Nanobody variants against sensory transduction protein regX3

A glutamate sits on a strand of the target, sensory transduction protein regX3, and a serine, a tyrosine and an arginine of the starting nanobody all converge on it. The structures and binding changes described here are a computer model's estimates, plausible perhaps, but never measured.

Target sequence: MEEQNANHSWINNDPLTIVETEFLHFCLEYRLVEVAGQEIELTAKEFDILALLILNPHRVFTYEMIMDIVWNEECNKYSRKAINNHISNLRKKLKTIPEMPDYIKSVHSVGYKFEM

Starting nanobody: QVQLQESGGGLVQPGGSLRLSCAASGFTFSRFSMYWVRQAPEKGLEWVSTILRDGNITYYKDSVKGRFTVSRDNAKNTLYLQMNSLKPEDAAQYYCAKIRQSGGGGLIIIAEDLYRGQGTQVTVSS

Folding the sequences together gives this model.
Amino acid sequence: MEEQNANHSWINNDPLTIVETEFLHFCLEYRLVEVAGQEIELTAKEFDILALLILNPHRVFTYEMIMDIVWNEECNKYSRKAINNHISNLRKKLKTIPEMPDYIKSVHSVGYKFEM
Amino acid sequence: QVQLQESGGGLVQPGGSLRLSCAASGFTFSRFSMYWVRQAPEKGLEWVSTILRDGNITYYKDSVKGRFTVSRDNAKNTLYLQMNSLKPEDAAQYYCAKIRQSGGGGLIIIAEDLYRGQGTQVTVSS
């Protein structure tokens, strides 16, 4: 955008990074998650995992990548369980109505992706 | 087919108030979050406020918090912006907007991601 935009005068002095689906509103800068009219309180790690996945839809993030990016740690023998537990809590919190799709997909033995 | 028509702009002294309206048609208004954005001379497009689909959640650019109030009437397909305590730096062309594509993630960084109307001019002068 900026590189192309010598000819575009658009400067967003207070940029927002927003993902919006039929059921979900996500705003990175406000750390805001809303599902079907309900604001969802997430822990810092739950939000950071969601942010990683939702901003890179359909891309698979391995357990190693999630540990490195979200925890800034190398993956060890406890890391998969920790990631799985945070994802489980995140999914539960997002499932506020039966119609809510399961956007966060497991890729068996590999990691997770956001699929919309 | 999508039409957004802003009104209510004008000339006001510092500290004054204006109420902007935006009439929407050509889409299911109640299914979309709505945005107010503005553009001052020699500046890029600037986000001002967001209101979610049912009107229960709003958020604002820091510099307008406490002075501006966004609202919507889904039965009338109308978006509003009440602007109080106006400052010279608020002078701009104001647009109501929606994201072009529901379900597509968007960085609201560029104008091409938004449908917006023709805008209404707000001028603040002493």

Numbering runs sequentially along each chain, without an antibody scheme, making that glutamate target Glu20. Every swap is in the binder, whose three binding loops are CDR1, CDR2 and CDR3. Each mutant is built on, and compared with, the baseline: the best design up to that point.

1. What does Ile57Lys/Gly106Asn do to the starting design? Result: Predicted affinity falls sharply. In the baseline, Ile57 of CDR2 rests against target Glu34, while Gly106 of CDR3 grazes target Ile18 and Val19. A lysine might seem a natural partner for the glutamate, but the mutant cannot be placed reliably on the target, and neither swap can be blamed alone.

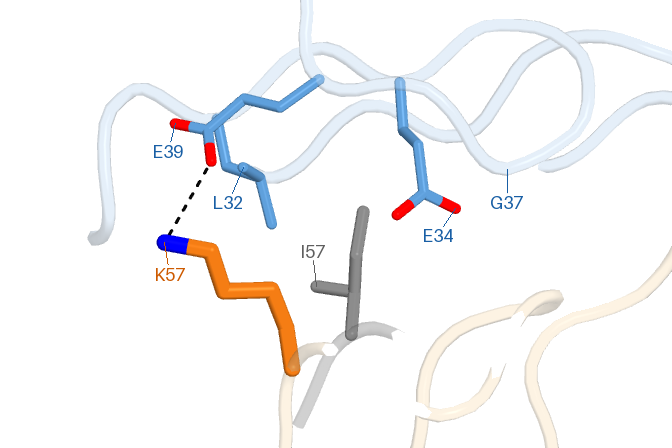
Ile57Lys near target Leu32, Glu34 and Glu39, with the old side chain gray, the new one orange and target residues blue. The close-ups each come from a single predicted structure, whose polar contacts are dashed; the discussion ignores those that don't recur across predictions.

2. How does Ser33Arg/Ile57Gly fare? Result: There is a large fall in predicted affinity. Ser33 of CDR1 normally hydrogen-bonds to target Glu20 through both backbone and side chain. Arginine may be too long for that spot, and glycine removes the side chain that meets target Glu34. With no dependable model of the complex, both explanations remain guesses.

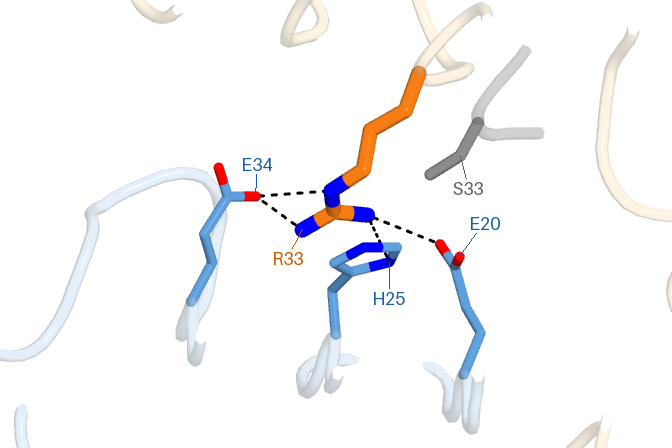
Ser33Arg beside target Glu20, His25 and Glu34.

3. What follows from Gly103Ser in CDR3? Result: Predicted affinity drops steeply. Binder Gly103 has no lasting contact with the target and the mutant has no settled placement, so contacts do not explain this. The loop may need a backbone shape that glycine adopts more easily.

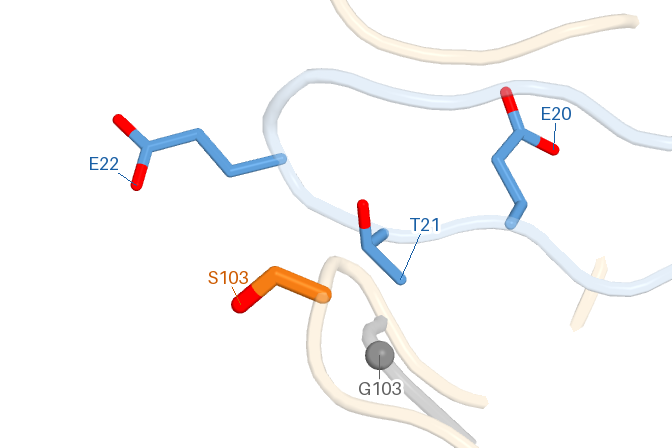
Gly103Ser with target Glu20, Thr21 and Glu22.

4. What about Ile109Thr/Ile110Ser, further along CDR3? Result: Predicted affinity rises, and this mutant becomes the baseline. Neither position touches the target steadily before or after, but the binder shifts. Its Phe32 gains contact with target Glu22, and its Arg53 with target Phe23 and Ala36, while its Ile108 leaves target Ile18, among other losses. Small polar side chains may suit this stretch better than two greasy ones with no target partner.

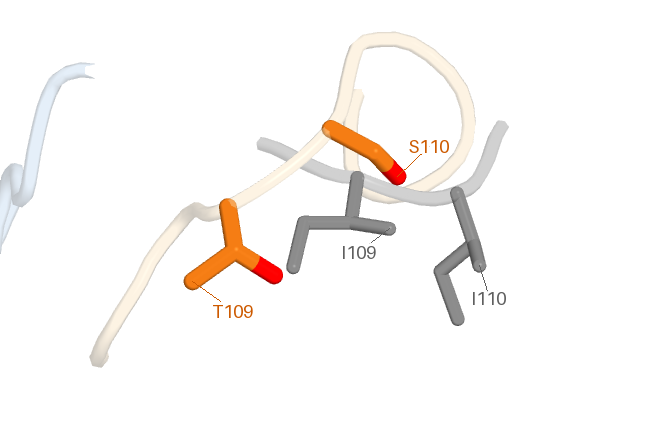
Ile109Thr/Ile110Ser, with the old binder laid onto the new pose.

5. Does Leu107Ile make a difference? Result: Predicted affinity falls. The CDR3 leucine lies against target Val19, and isoleucine keeps that contact while also reaching target Leu55. However, the salt bridge between binder Arg53 and target Glu20 disappears, which may outweigh the added hydrophobic contact.

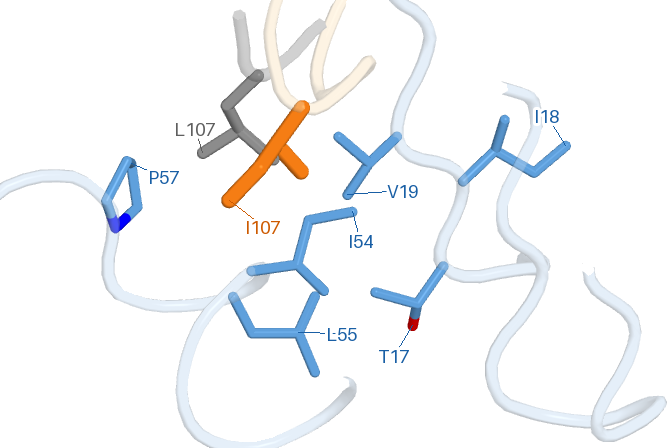
Leu107Ile near target Val19, Ile54, Leu55 and Pro57.

6. What happens with Phe32Val/Ile99Leu? Result: The mutant suffers a large fall in predicted affinity. Phe32 in CDR1 leans on target Glu22, whereas the smaller valine only brushes target Glu20. At CDR3 position 99, leucine retains contact with target Glu20 but gives up Thr21. The binder moves, and its Tyr35 loses a hydrogen bond to target Glu20. Either swap could be responsible.

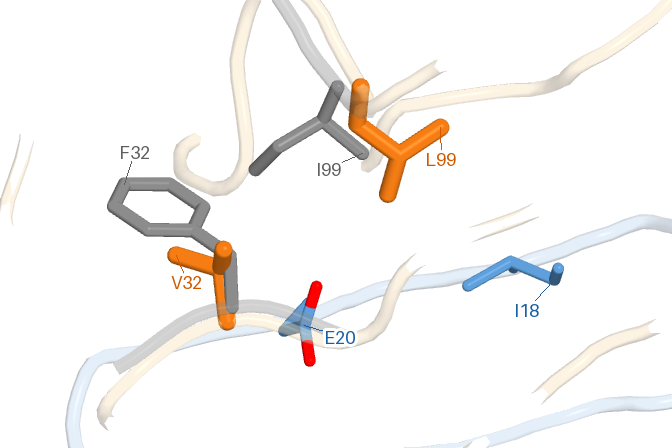
Phe32Val/Ile99Leu near target Ile18 and Glu20, with the old binder superimposed on the new pose.

7. Where does Leu52Trp/Ile99Phe lead? Result: Predicted affinity falls far below the baseline. Binder Leu52, in CDR2, fits against target His25 and Glu34, and binder Ile99 against target Glu20 and Thr21. Two bulky rings may overfill these spaces, although there is no trustworthy structure of the mutant complex to confirm it.

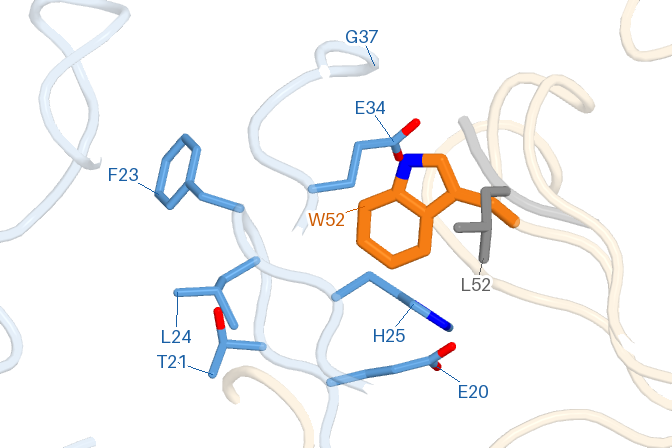
Leu52Trp among target Glu20, Leu24, His25 and Glu34.

8. What is the effect of Gly105Ile/Leu107Ile? Result: Predicted affinity rises, and both swaps join the baseline. Where glycine only skims the surface, binder Ile105 settles onto a hydrophobic patch of target Pro57, Phe114 and Met116. Binder Ile107 touches target Val19 and Pro57. The nanobody repositions, bringing its Trp47 against target Tyr30 and taking its Arg31 and Phe32 away from target Glu22. Since Leu107Ile alone is unfavorable, Ile105 probably drives the gain, by itself or in partnership with Ile107.

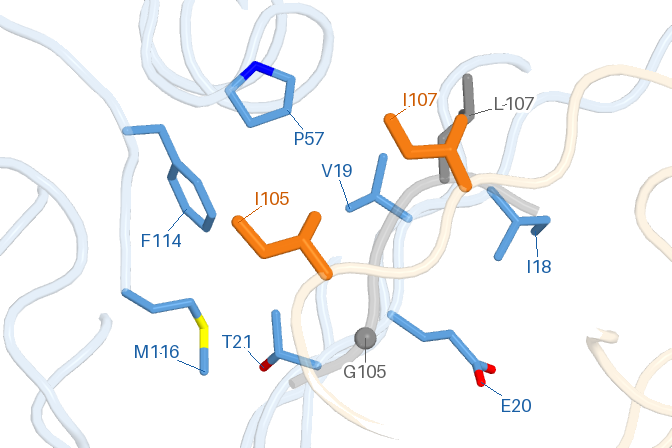
Gly105Ile/Leu107Ile with target Val19, Pro57, Phe114 and Met116.

9. How does CDR2 respond to Leu52Phe/Arg53Lys? Result: A steep fall in predicted affinity follows. Phenylalanine meets the same target residues as leucine, His25 and Glu34. Arginine, however, hydrogen-bonds to the backbone of target Thr21 and Glu22, while lysine hardly reaches the target. The charge is unchanged, so arginine's broad hydrogen-bonding head may be what matters, though the added ring could also contribute.

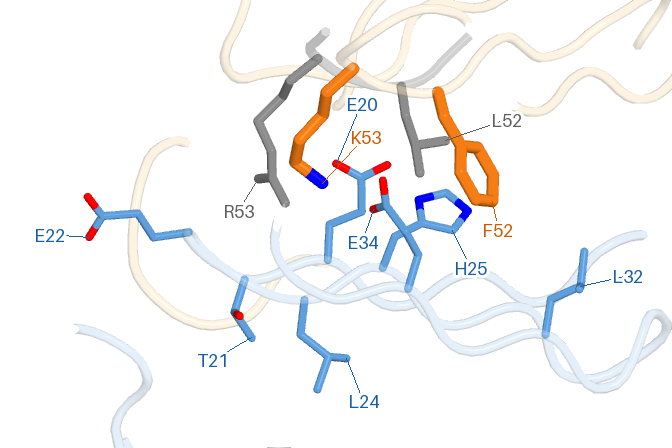
Leu52Phe/Arg53Lys near target Thr21, Glu22, His25 and Glu34.

10. What comes of Gly104Phe/Ala111Arg? Result: Predicted affinity goes down. Both original CDR3 residues touch the target only lightly. Binder Phe104 gains a backbone hydrogen bond to target Glu20, but Arg111 finds no steady partner. As the binder shifts, its framework residues Leu45 and Trp47 let go of target Ile11 and Trp10 respectively, and its Ile105 leaves target Phe114. These losses may exceed the gains around the glutamate.

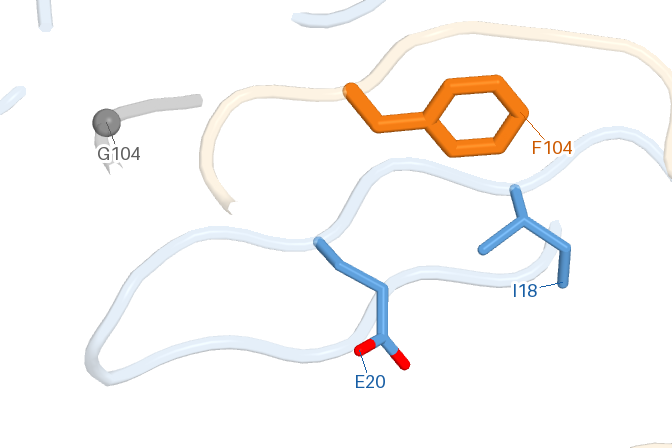
Gly104Phe beside target Ile18 and Glu20, with the old binder overlaid on the new pose.

11. And Ile108Pro? Result: Predicted affinity falls heavily. Binder Ile108 holds target Ile18 in two ways, by packing and by a backbone-to-backbone hydrogen bond. Proline has no amide hydrogen to donate and restricts the chain's shape, so it probably disrupts this strand-like pairing. No convincing bound arrangement emerges for the mutant.

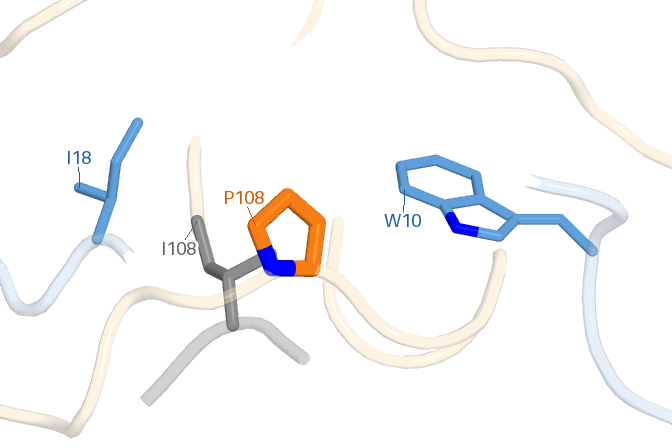
Ile108Pro with target Trp10 and Ile18.

12. What does Gly106Ser bring? Result: A rise in predicted affinity makes this the new baseline. Serine keeps glycine's backbone-to-backbone hydrogen bond with target Glu20. Elsewhere, binder Ala111 closes onto target Trp10, and binder Ser33 loses a hydrogen bond to target Glu20. The new side chain adds no contact of its own, but serine is less flexible than glycine and may steady CDR3 along the target strand.

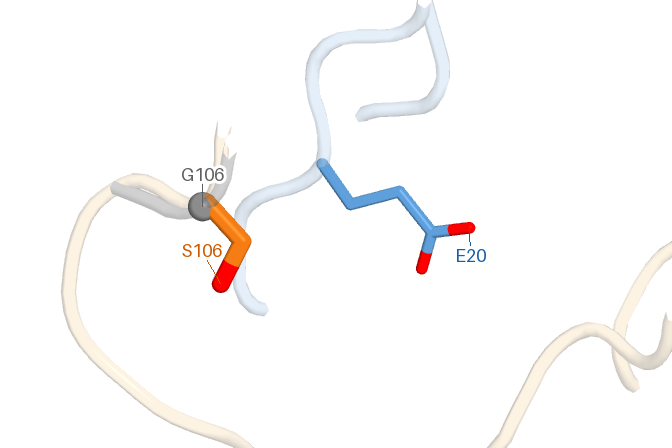
Gly106Ser next to target Glu20.

13. How does Tyr35Phe in CDR1 compare? Result: Predicted affinity falls a long way. The tyrosine nestles against target Ile18 and His25 and hydrogen-bonds to target Glu20. Phenylalanine lacks only the hydroxyl, yet keeps just the Ile18 contact. Binder Ser33 regains its bond to the glutamate, but binder Leu45 loses its bond to target Ile11. The hydroxyl appears to help seat the whole interface.

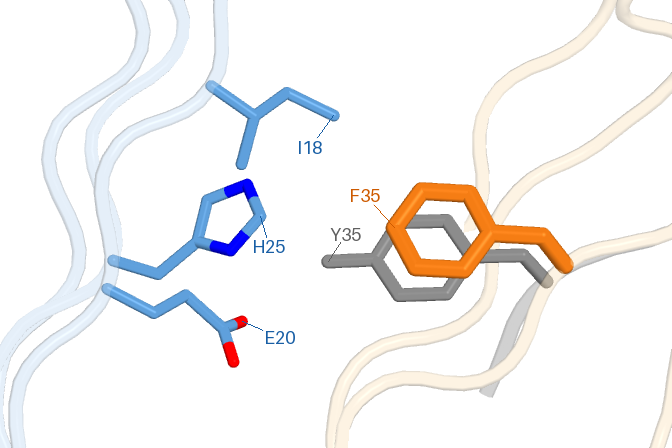
Tyr35Phe among target Ile18, Glu20 and His25.

14. What happens when Leu52Trp/Tyr59His is introduced? Result: The fall in predicted affinity is large. Tryptophan stays on target His25 but trades Glu34 for Leu24. In the same loop, binder Tyr59 hydrogen-bonds to target His25 and lies against it and target Cys27, Tyr30 and Leu32. The smaller histidine keeps only the packing with His25 and Leu32. Crowding at one position and thinner coverage at the other may both count.

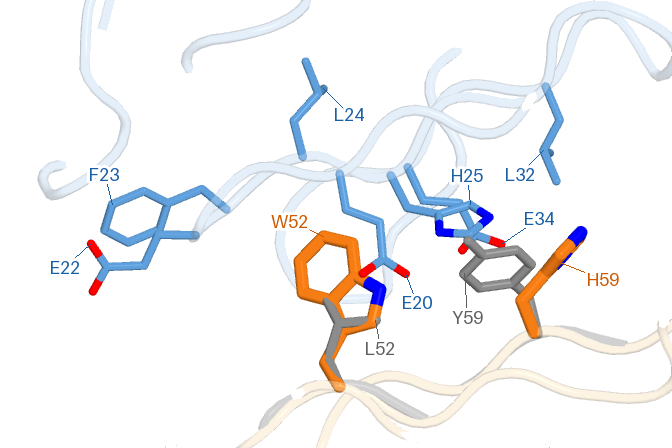
Leu52Trp/Tyr59His near target Leu24, His25, Leu32 and Glu34, with the old binder laid onto the new pose.

15. What does Tyr35Ile do? Result: Predicted affinity falls. Isoleucine just grazes target Ile18 and offers nothing to Glu20 or His25. The binder moves so that its Ser33 hydrogen-bonds to both of those target residues, while its Val37 and Trp47 part from target Trp10. The new bonds might explain why the cost is smaller than with phenylalanine.

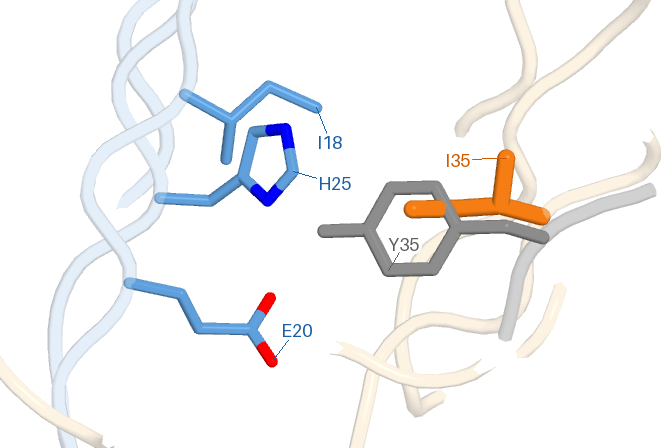
Tyr35Ile with target Ile18, Glu20 and His25.

16. How does Asp54Ser/Thr109Gln turn out? Result: Predicted affinity drops sharply. Position 54 in CDR2 makes only glancing contact with target Gly37 either way. Binder Thr109 by now has a backbone hydrogen bond to target Trp10, which glutamine exchanges for faint contact with target Leu16 and Thr17. Neighboring contacts with target Ser9 and Ile11 also go. This points toward position 109, though the swaps are not tested separately.

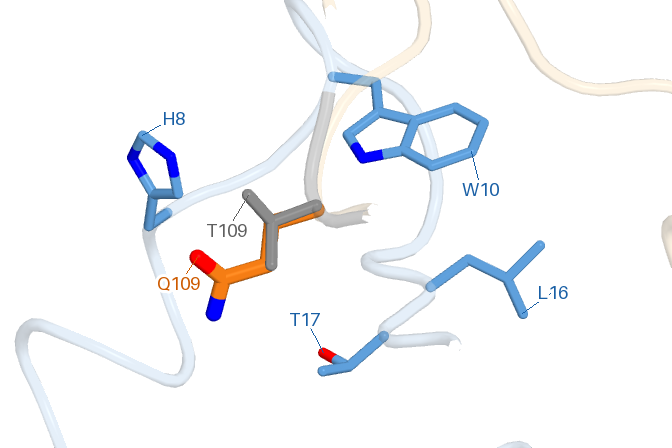
Thr109Gln near target His8, Trp10, Leu16 and Thr17.

17. What is the outcome of Arg53Gly/Ser110Asn? Result: Predicted affinity falls greatly, and the bound position becomes uncertain. Glycine removes the side chain that hydrogen-bonds to the backbone of target Thr21 and Glu22. Asparagine adds bulk where binder Ser110 meets target Ser9. Either change could unsettle the complex.

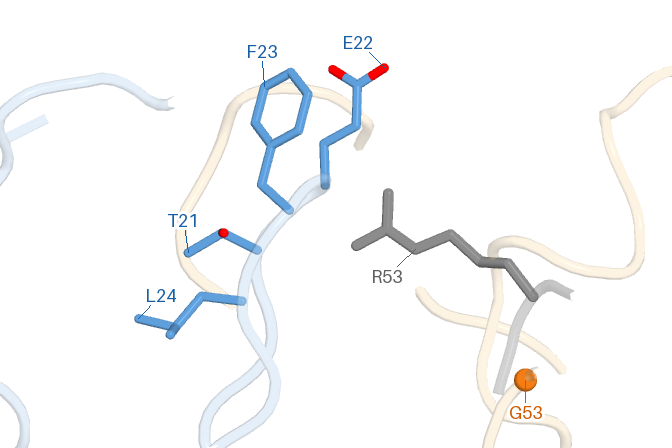
Arg53Gly beside target Thr21, Glu22, Phe23 and Leu24.

18. What about Tyr35Asp? Result: Predicted affinity takes a steep fall. Aspartate keeps none of tyrosine's contacts with target Ile18, Glu20 and His25. The binder shifts, separating its Tyr59 ring from target His25 and its Ile105 from target Pro57. A short, negatively charged side chain probably suits neither the hydrophobic isoleucine nor the like-charged glutamate on the target.

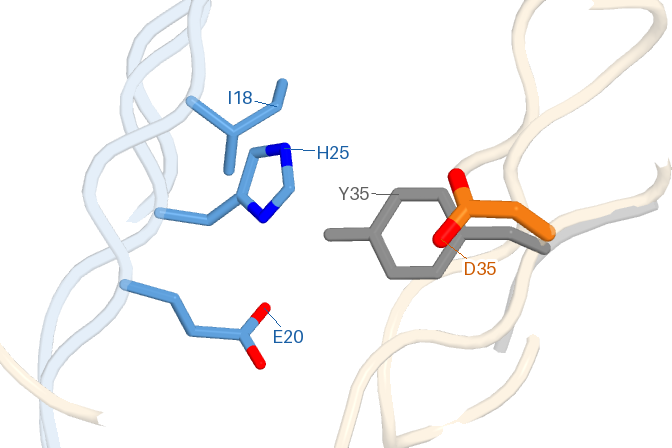
Tyr35Asp near target Ile18, Glu20 and His25.

The best design overall is mutant 12, which carries Gly105Ile/Gly106Ser/Leu107Ile/Ile109Thr/Ile110Ser. Its predicted affinity is far above that of the start, and its interface is modelled with confidence.

Final nanobody: QVQLQESGGGLVQPGGSLRLSCAASGFTFSRFSMYWVRQAPEKGLEWVSTILRDGNITYYKDSVKGRFTVSRDNAKNTLYLQMNSLKPEDAAQYYCAKIRQSGGISIITSAEDLYRGQGTQVTVSS

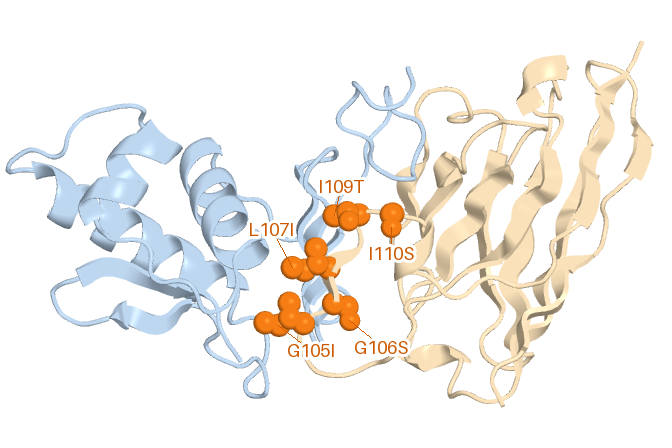
The whole final complex, with the target pale blue, the binder pale orange and side chains that differ from the start as orange spheres.

What does this target want from a binder? The predictions favor a CDR3 that runs along the target strand, with binder Ser106 and Ile108 making backbone hydrogen bonds to target Glu20 and Ile18. Hydrophobic side chains at binder positions 105 and 107 together cover target Val19, Pro57, Phe114 and Met116. Small residues at binder positions 109 to 111 lie beside target Ser9 and Trp10, and the framework's Val37, Leu45 and Trp47 help hold that same target loop.

In the other binder loops, the predictions favor Tyr35, whose ring meets target Ile18 and His25 while its hydroxyl bonds to target Glu20. They also favor keeping a medium-sized leucine at 52, an arginine at 53 to reach the target backbone, and a tyrosine at 59, although that evidence comes from paired swaps. The changes they most clearly discourage are phenylalanine, isoleucine or aspartate at 35, serine at 103 and proline at 108. Aromatic rings at 52, and lysine or glycine in place of Ile57, also look worth avoiding, with less certainty.